The target is a distal tail protein, or possibly one domain of it, from an unclassified tailed phage of the class Caudoviricetes. Its binding site combines an exposed strand edge, a neighbouring hydrophobic surface, a proline-containing loop and a cluster of basic side chains.

Target sequence: MKVTEPTDTINATAGATFAYNGEARLVHNAETIIDYTGWGIACHIRDHRGKLLSEVTCAWLDATRGLFTLTVAKADTVAWQPGRYYTDIQFTTPDGSVSVNTPPTTVIVRAGITHDV

Starting design, an 88-residue minibinder: MTPKELALKLMRHNRKNIPDDPEFDKEIAEVENMSDEEFERTYPEIWGGMAEEYTIIKNEDGSITFRLQIDPNEPDEYLEITLTEERQ

The two are predicted to dock like this:
């Protein structure tokens, strides 16, 4: 069953830190497995033709609880040209045999009003 | 659903939430006129790796949850990912 949200967009401001906290849960028969030690996380932001805007820094904050972060520092986002982009998150099992990507999500980048802070 | 059909579904959905965007309209039309083979060759970086079955939920607190099928032979198993903006 697919559920489509009214807003499939992430809003971002050029020159501001891009930062998200993430929680992963593997669910089987209504039971949750939360230890993701050894799992890989990757995230790119690209335009519609696949040109890389940024490689998002992905890190497990606590893999034993499925907690991770996605960041792009403001020093890197200052170069973001306003516009519409796409992103997804790829998770890879510890042995590398399986990778799963989230559906593409739209990233709307707008210019900042306040500069150099 | 083919990768092109899914992409068009998502693009049309997103277009409804964006007022007057002629460049988006052109992008949608360009995709509509592609064969599936041409689409997959042109846009592999965006549309080529998607899980075959998924759910997207926008939560009341503004966070977004994805539910992704990992193994098509295990329909009661899925990976659930919730994202929350840190700078709130």

At the outset, the binder's third strand pairs with the target edge between A19 and N29. Its other strands cover target T102 and P103, while its helices reach target P104, Y86 and the basic patch of R46, R49 and R84. All structures and effects described here are model predictions, untested by experiment. Each variant carries binder mutations made on the parent, the best design so far.

The variant L68I/E74D scores below the starting design and is dropped. In the parent, L68 on the second strand lies against target T102, while loop residue E74 only grazes target H28. Isoleucine branches closer to the backbone than leucine and may fit less well here, but the model finds no reliable placement for the variant, so the cause is uncertain.

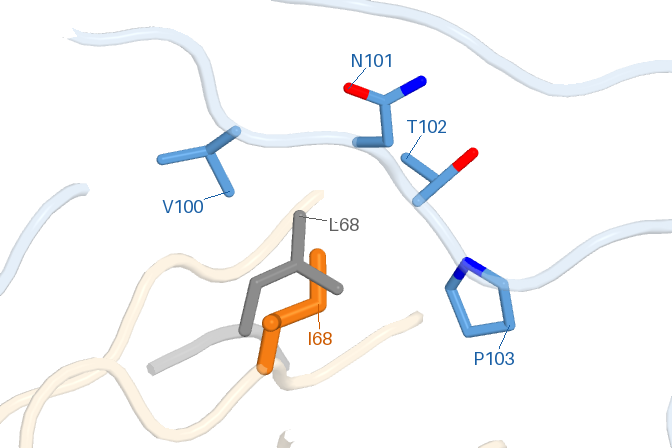
L68I beside target V100, N101, T102 and P103, with the old side chain gray, the new one orange and target residues blue. The close-ups each come from a single predicted structure, whose polar contacts are dashed; some don't hold up in repeat predictions, and the text doesn't count them.

For N14I/E30D/I81L/E86D, the predicted effect is strongly negative, and no convincing complex forms. Isoleucine cannot supply the side-chain hydrogen bond that N14 offers target T106, and a shorter acid at position 30 may fall short of target R49. On the pairing strand, I81L reshapes a side chain nestled against target A24, F68 and F91, while E86D shortens one beside target A19. Any of these could contribute.

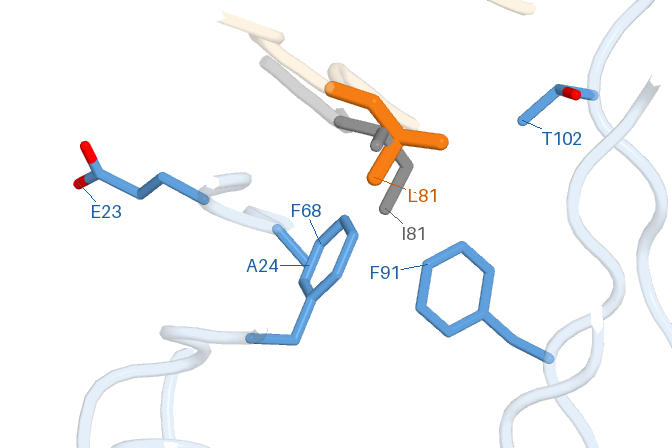
I81L among target E23, A24, F68, F91 and T102.

E45G/F66Y is less likely to bind than the parent, by the model. Glycine removes the salt bridge from binder E45 to target R46 and tends to destabilize helices. Tyrosine adds a hydroxyl to the second-strand ring that covers target T102 and P103. With the variant's placement uncertain, these possible costs cannot be separated.

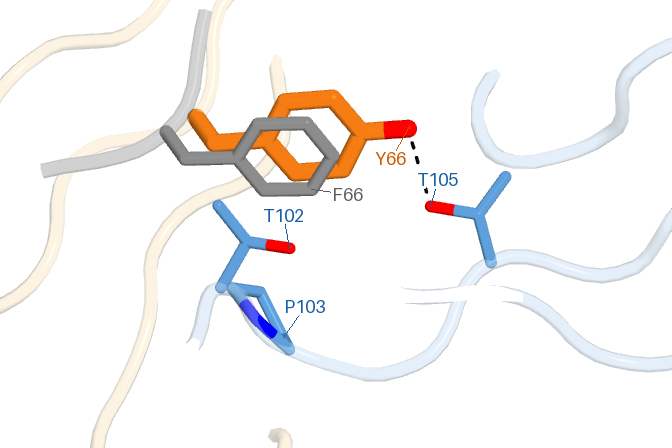
F66Y near target T102, P103 and T105.

L6R/H13N scores above the starting design and becomes the parent. Both positions lie in the first helix, where neither leucine nor arginine at position 6 keeps a steady hold on the target. H13 rests on target P6 and hydrogen-bonds to D8; N13 instead bonds to target E5 and touches T7. Elsewhere, binder N17 gains a hydrogen bond to the backbone of target T7, binder D21 a salt bridge to target R84, and binder E27 a hydrogen bond to target Y86. This wider polar network suggests better-seated helices.

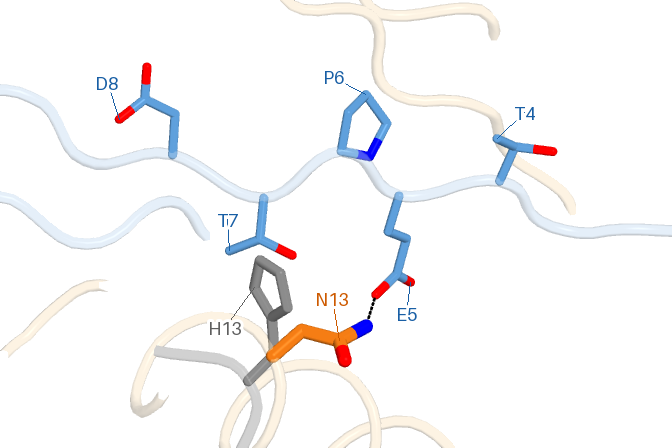
H13N alongside the target segment from T4 to D8.

N13I/N14A/E80Y/I81L scores far below the new parent. The first helix gives up its hydrogen bonds to target E5 and T106. Y80 preserves the backbone pairing with target R25 but trades the salt bridge for packing against R25 and V27, and L81 loses target F68 while keeping A24 and F91. Binder I46 also leaves target P104. New contacts, including backbone bonds to target N29 and N101, apparently do not compensate.

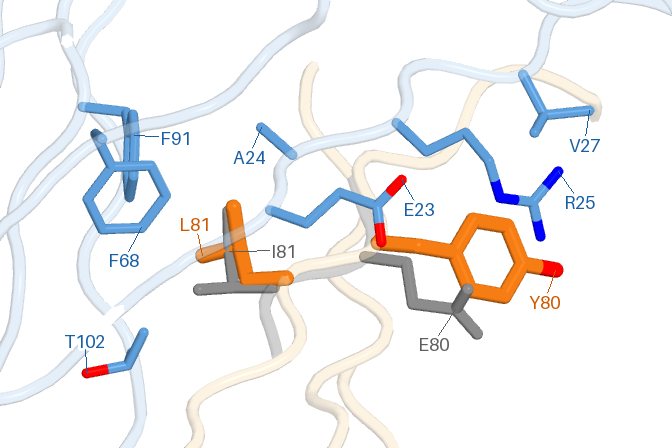
I81L and E80Y with target A24, R25, V27, F68 and F91.

W47H/Y54I/E80Y/T84M has a large negative predicted effect and yields no dependable binding mode. Two binder aromatics shrink: W47, which lies on target Y86 and P104, and Y54, which meets target V3 and P103. Broad rings pack well against proline, so both losses are plausible liabilities. E80Y again removes the charge facing target R25, whereas T84M alters a residue that holds target N21 through its backbone.

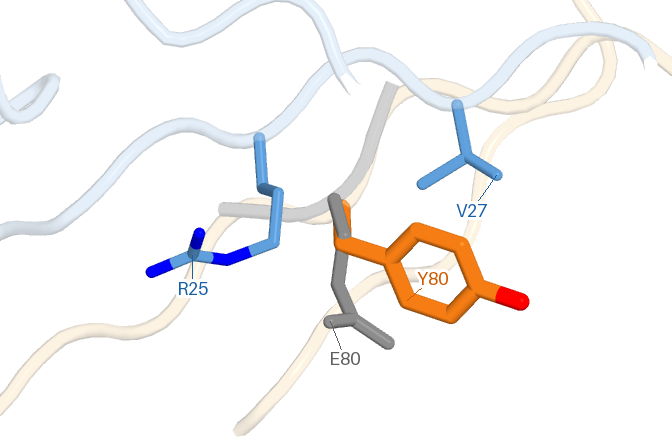
E80Y next to target R25 and V27.

By the model, Y54F/E77L is more likely to bind, and both mutations are carried forward. On the first strand, F54 keeps target P103, exchanges V3 for M1 and pairs its backbone with target K2. Binder M1, K9 and E53 also engage target M1, although binder I70 loses target V100. On the third strand, L77 gives up a hydrogen bond to target H28 but packs against both L26 and H28. Less polar side chains appear to suit these surfaces, though their separate contributions are unknown.

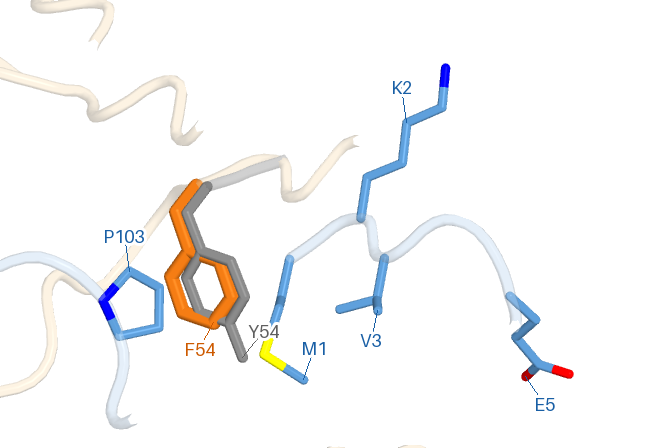
Y54F with target M1, K2, V3, E5 and P103.

The predicted effect of T55Y/F66W is negative. W66 still covers target T102 and P103, but Y55 loses threonine's contact with target K2, and neighbouring binder I56 loses both its backbone pairing with K2 and its packing on target V3. The added bulk may disturb the first strand's fit along the target's N-terminus.

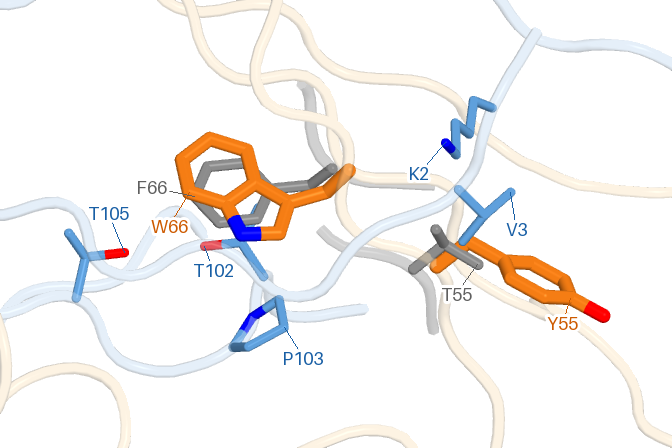
F66W and T55Y with target K2, V3, T102, P103 and T105.

L77E/I81S scores far below the parent, and the model cannot place it reliably. Position 77 reverts to a charged residue beside target L26 and H28. Since earlier parents form a complex with that glutamate, suspicion falls more on serine 81, which is small and polar for the hydrophobic patch of target A24, F68 and F91.

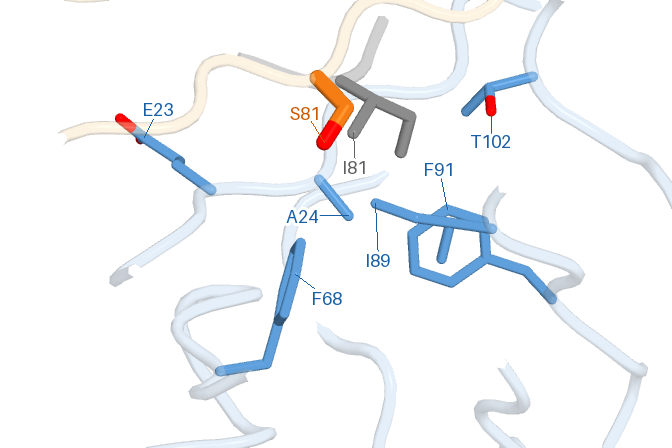
I81S facing target A24, F68, I89 and F91.

With N13I/A51P/D76E/E85F the predicted effect is positive, making this variant the parent. I13 lies against target V3 and E5, where asparagine meets E5 and T7. Loop residue A51 barely reaches target N101, whereas proline settles on P103. F85 keeps target Y20 and adds I10, and E76 preserves the backbone bond to target N29. Added nonpolar packing may outweigh losses such as the pairing of binder E86 with target A19. N13I also appears in an earlier rejected variant, a reminder that a group's outcome is no verdict on each member.

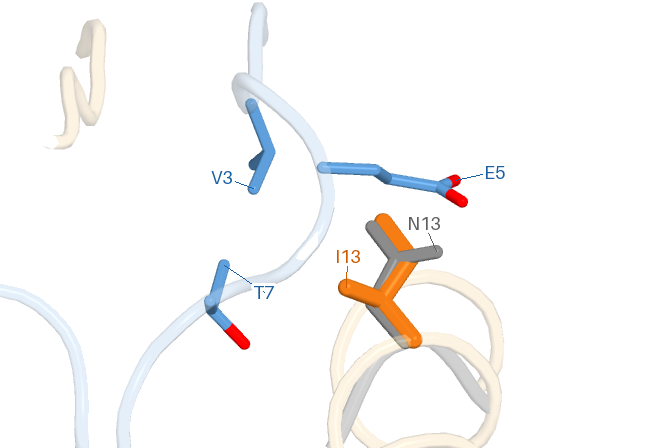
N13I beside target V3, E5 and T7.

N14D/I46W/F54M/E76L is much less likely to bind, by the model, and its orientation is unresolved. In the parent, I46 of the fourth helix fits among target R46, H48, Y86 and P104, where tryptophan may be too large. The other mutations put a charge beside target T106, remove the ring touching target M1 and P103, and place a hydrophobic residue by target N29.

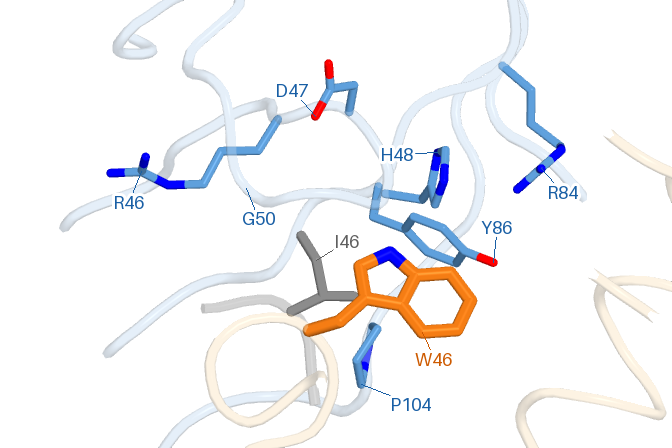
I46W, with the variant laid onto the parent's pose, among target R46, H48, R84, Y86 and P104.

F24E/L77W scores far below the parent. Second-helix residue F24 lies against target R84, and although glutamate could in principle pair with arginine, it lacks the ring's flat packing surface. Tryptophan at position 77 may crowd target L26 and H28. No trustworthy structure is available to settle either possibility.

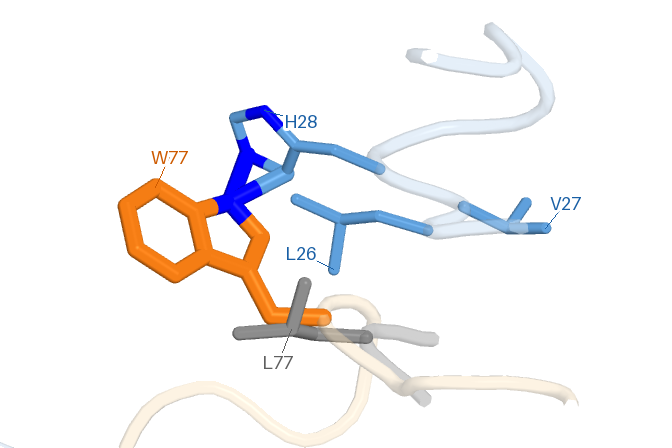
L77W next to target L26, V27 and H28.

A strongly negative predicted effect follows from E45S/W47A/F66Y/L77E, with no well-defined complex. The fourth helix loses side-chain bulk facing target G50, Y86 and P104. Meanwhile, polar groups arrive where binder F66 meets target T102 and P103 and where binder L77 meets target L26 and H28. Packing probably suffers in several regions at once.

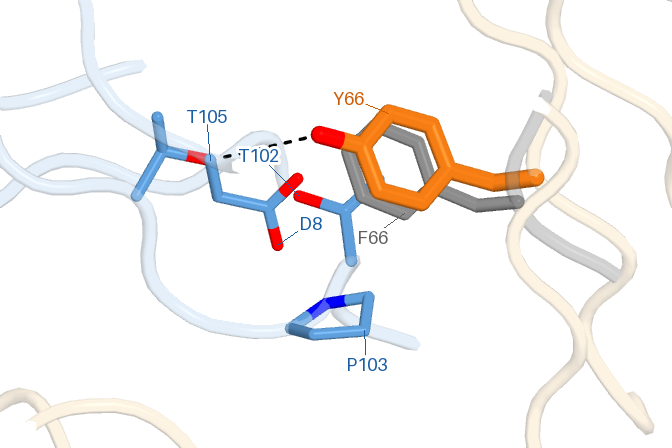
F66Y with target D8, T102, P103 and T105.

L10I/N17L/Y43T/L68Q is, by the model, far less likely to bind, and its contacts cannot be read reliably. Parent L10 only brushes the target, but N17 hydrogen-bonds to the backbone of target T7, which a leucine side chain cannot do. Y43T removes a ring from target H48, and L68Q brings an amide to a spot where leucine packs against target V100 and T102.

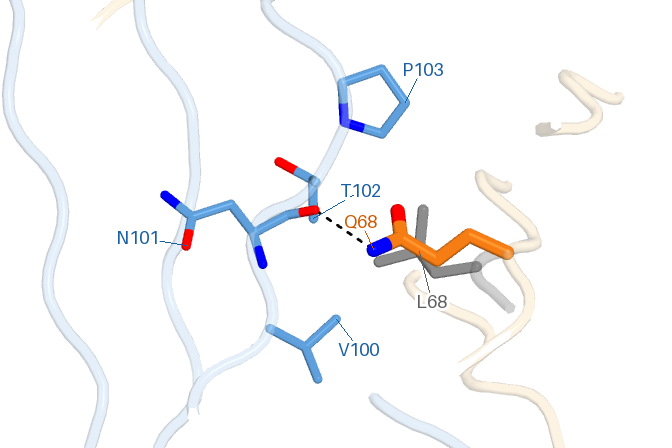
L68Q beside target V100, N101, T102 and P103.

P51Y/L68S scores far below the parent. Y51 finds no lasting contact to replace proline's packing on target P103. S68 hydrogen-bonds to the backbone of target N101 but gives up V100 and T102, and binder R6, E53 and I56 lose contacts with target M1 or T4. The new hydrogen bond seems a poor exchange for the lost packing.

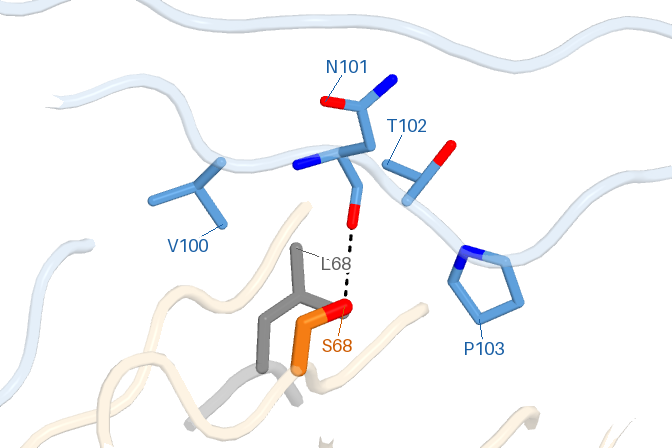
L68S near the target segment from V100 to P103.

For F54Y/T82L/E86F, the predicted effect is negative. L82 maintains the backbone bond to target E23, and F86 replaces a hydrogen bond to target N21 with pairing and packing at A19. Y54 keeps target P103 but loses M1 and the backbone bond to K2. This mirrors the earlier Y54F change and suggests that the hydroxyl hinders engagement of the target's N-terminus.

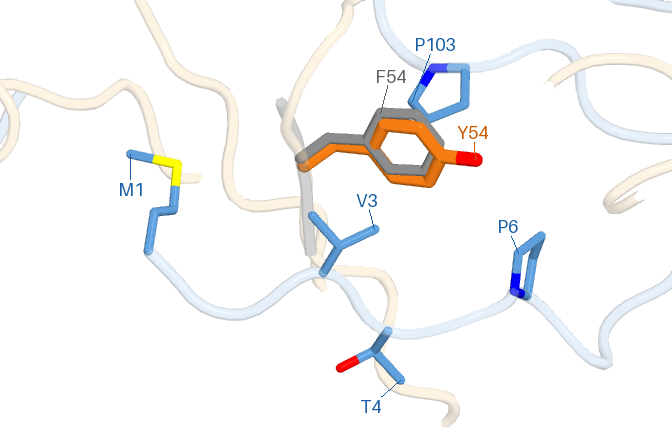
F54Y with target M1, V3, T4, P6 and P103.

N14S/T55E/E86V scores above the parent and is kept. S14 retains the hydrogen bond to target T106, and E55 still lies against target K2, now with a complementary charge, though no salt bridge is seen. V86 trades the hydrogen bond to target N21 for backbone pairing with A19 and packing across A19, Y20 and N21. Valine's preference for extended conformations may help prolong the strand. Pairing with A19 is not enough in itself, since the rejected F86 variant has it too.

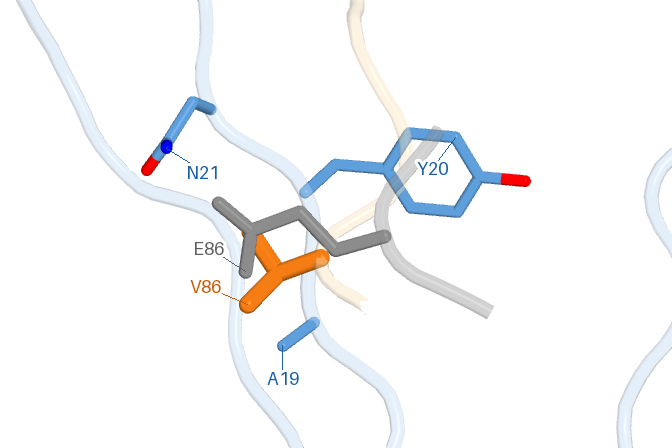
E86V alongside target A19, Y20 and N21.

This variant is the best overall, scoring far above the start with a confidently predicted interface. It carries L6R/H13I/N14S/A51P/Y54F/T55E/D76E/E77L/E85F/E86V.

Final sequence: MTPKERALKLMRISRKNIPDDPEFDKEIAEVENMSDEEFERTYPEIWGGMPEEFEIIKNEDGSITFRLQIDPNEPELYLEITLTFVRQ

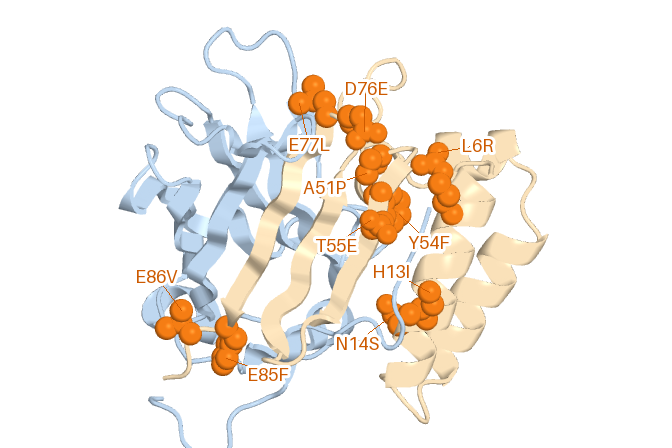
The whole final complex, with the target pale blue, the binder pale orange and side chains that differ from the start as orange spheres.

Against this target, the predictions favor a binder that pairs one strand with the target edge from A19 to N29 and another with target K2 and T4. Along the longer pairing, they favor leucine at binder position 77, an acid at 80 facing target R25, isoleucine at 81 against target F68 and F91, and hydrophobic residues at 79, 83 and 85, with valine at 86. The target stretch from V100 to P104 is best covered by closely fitted nonpolar side chains: binder I46, W47, P51, F54, F66 and L68. Around this core, the preferred design has isoleucine at 13, neutral hydrogen-bonding residues at 14 and 17, a ring at 24, and acids at 21, 27, 30 and 45 facing the target's arginines.

The predictions disfavor polar substitutions at binder positions 68 and 81, larger rings at 66, an added hydroxyl at 54, tryptophan at 46 or 77, and a smaller residue at 47. Even exchanges between leucine and isoleucine at 68 and 81 occur only in variants that score below their parents. Because every variant combines mutations, these preferences are inferences, best supported where the same pattern recurs in different combinations.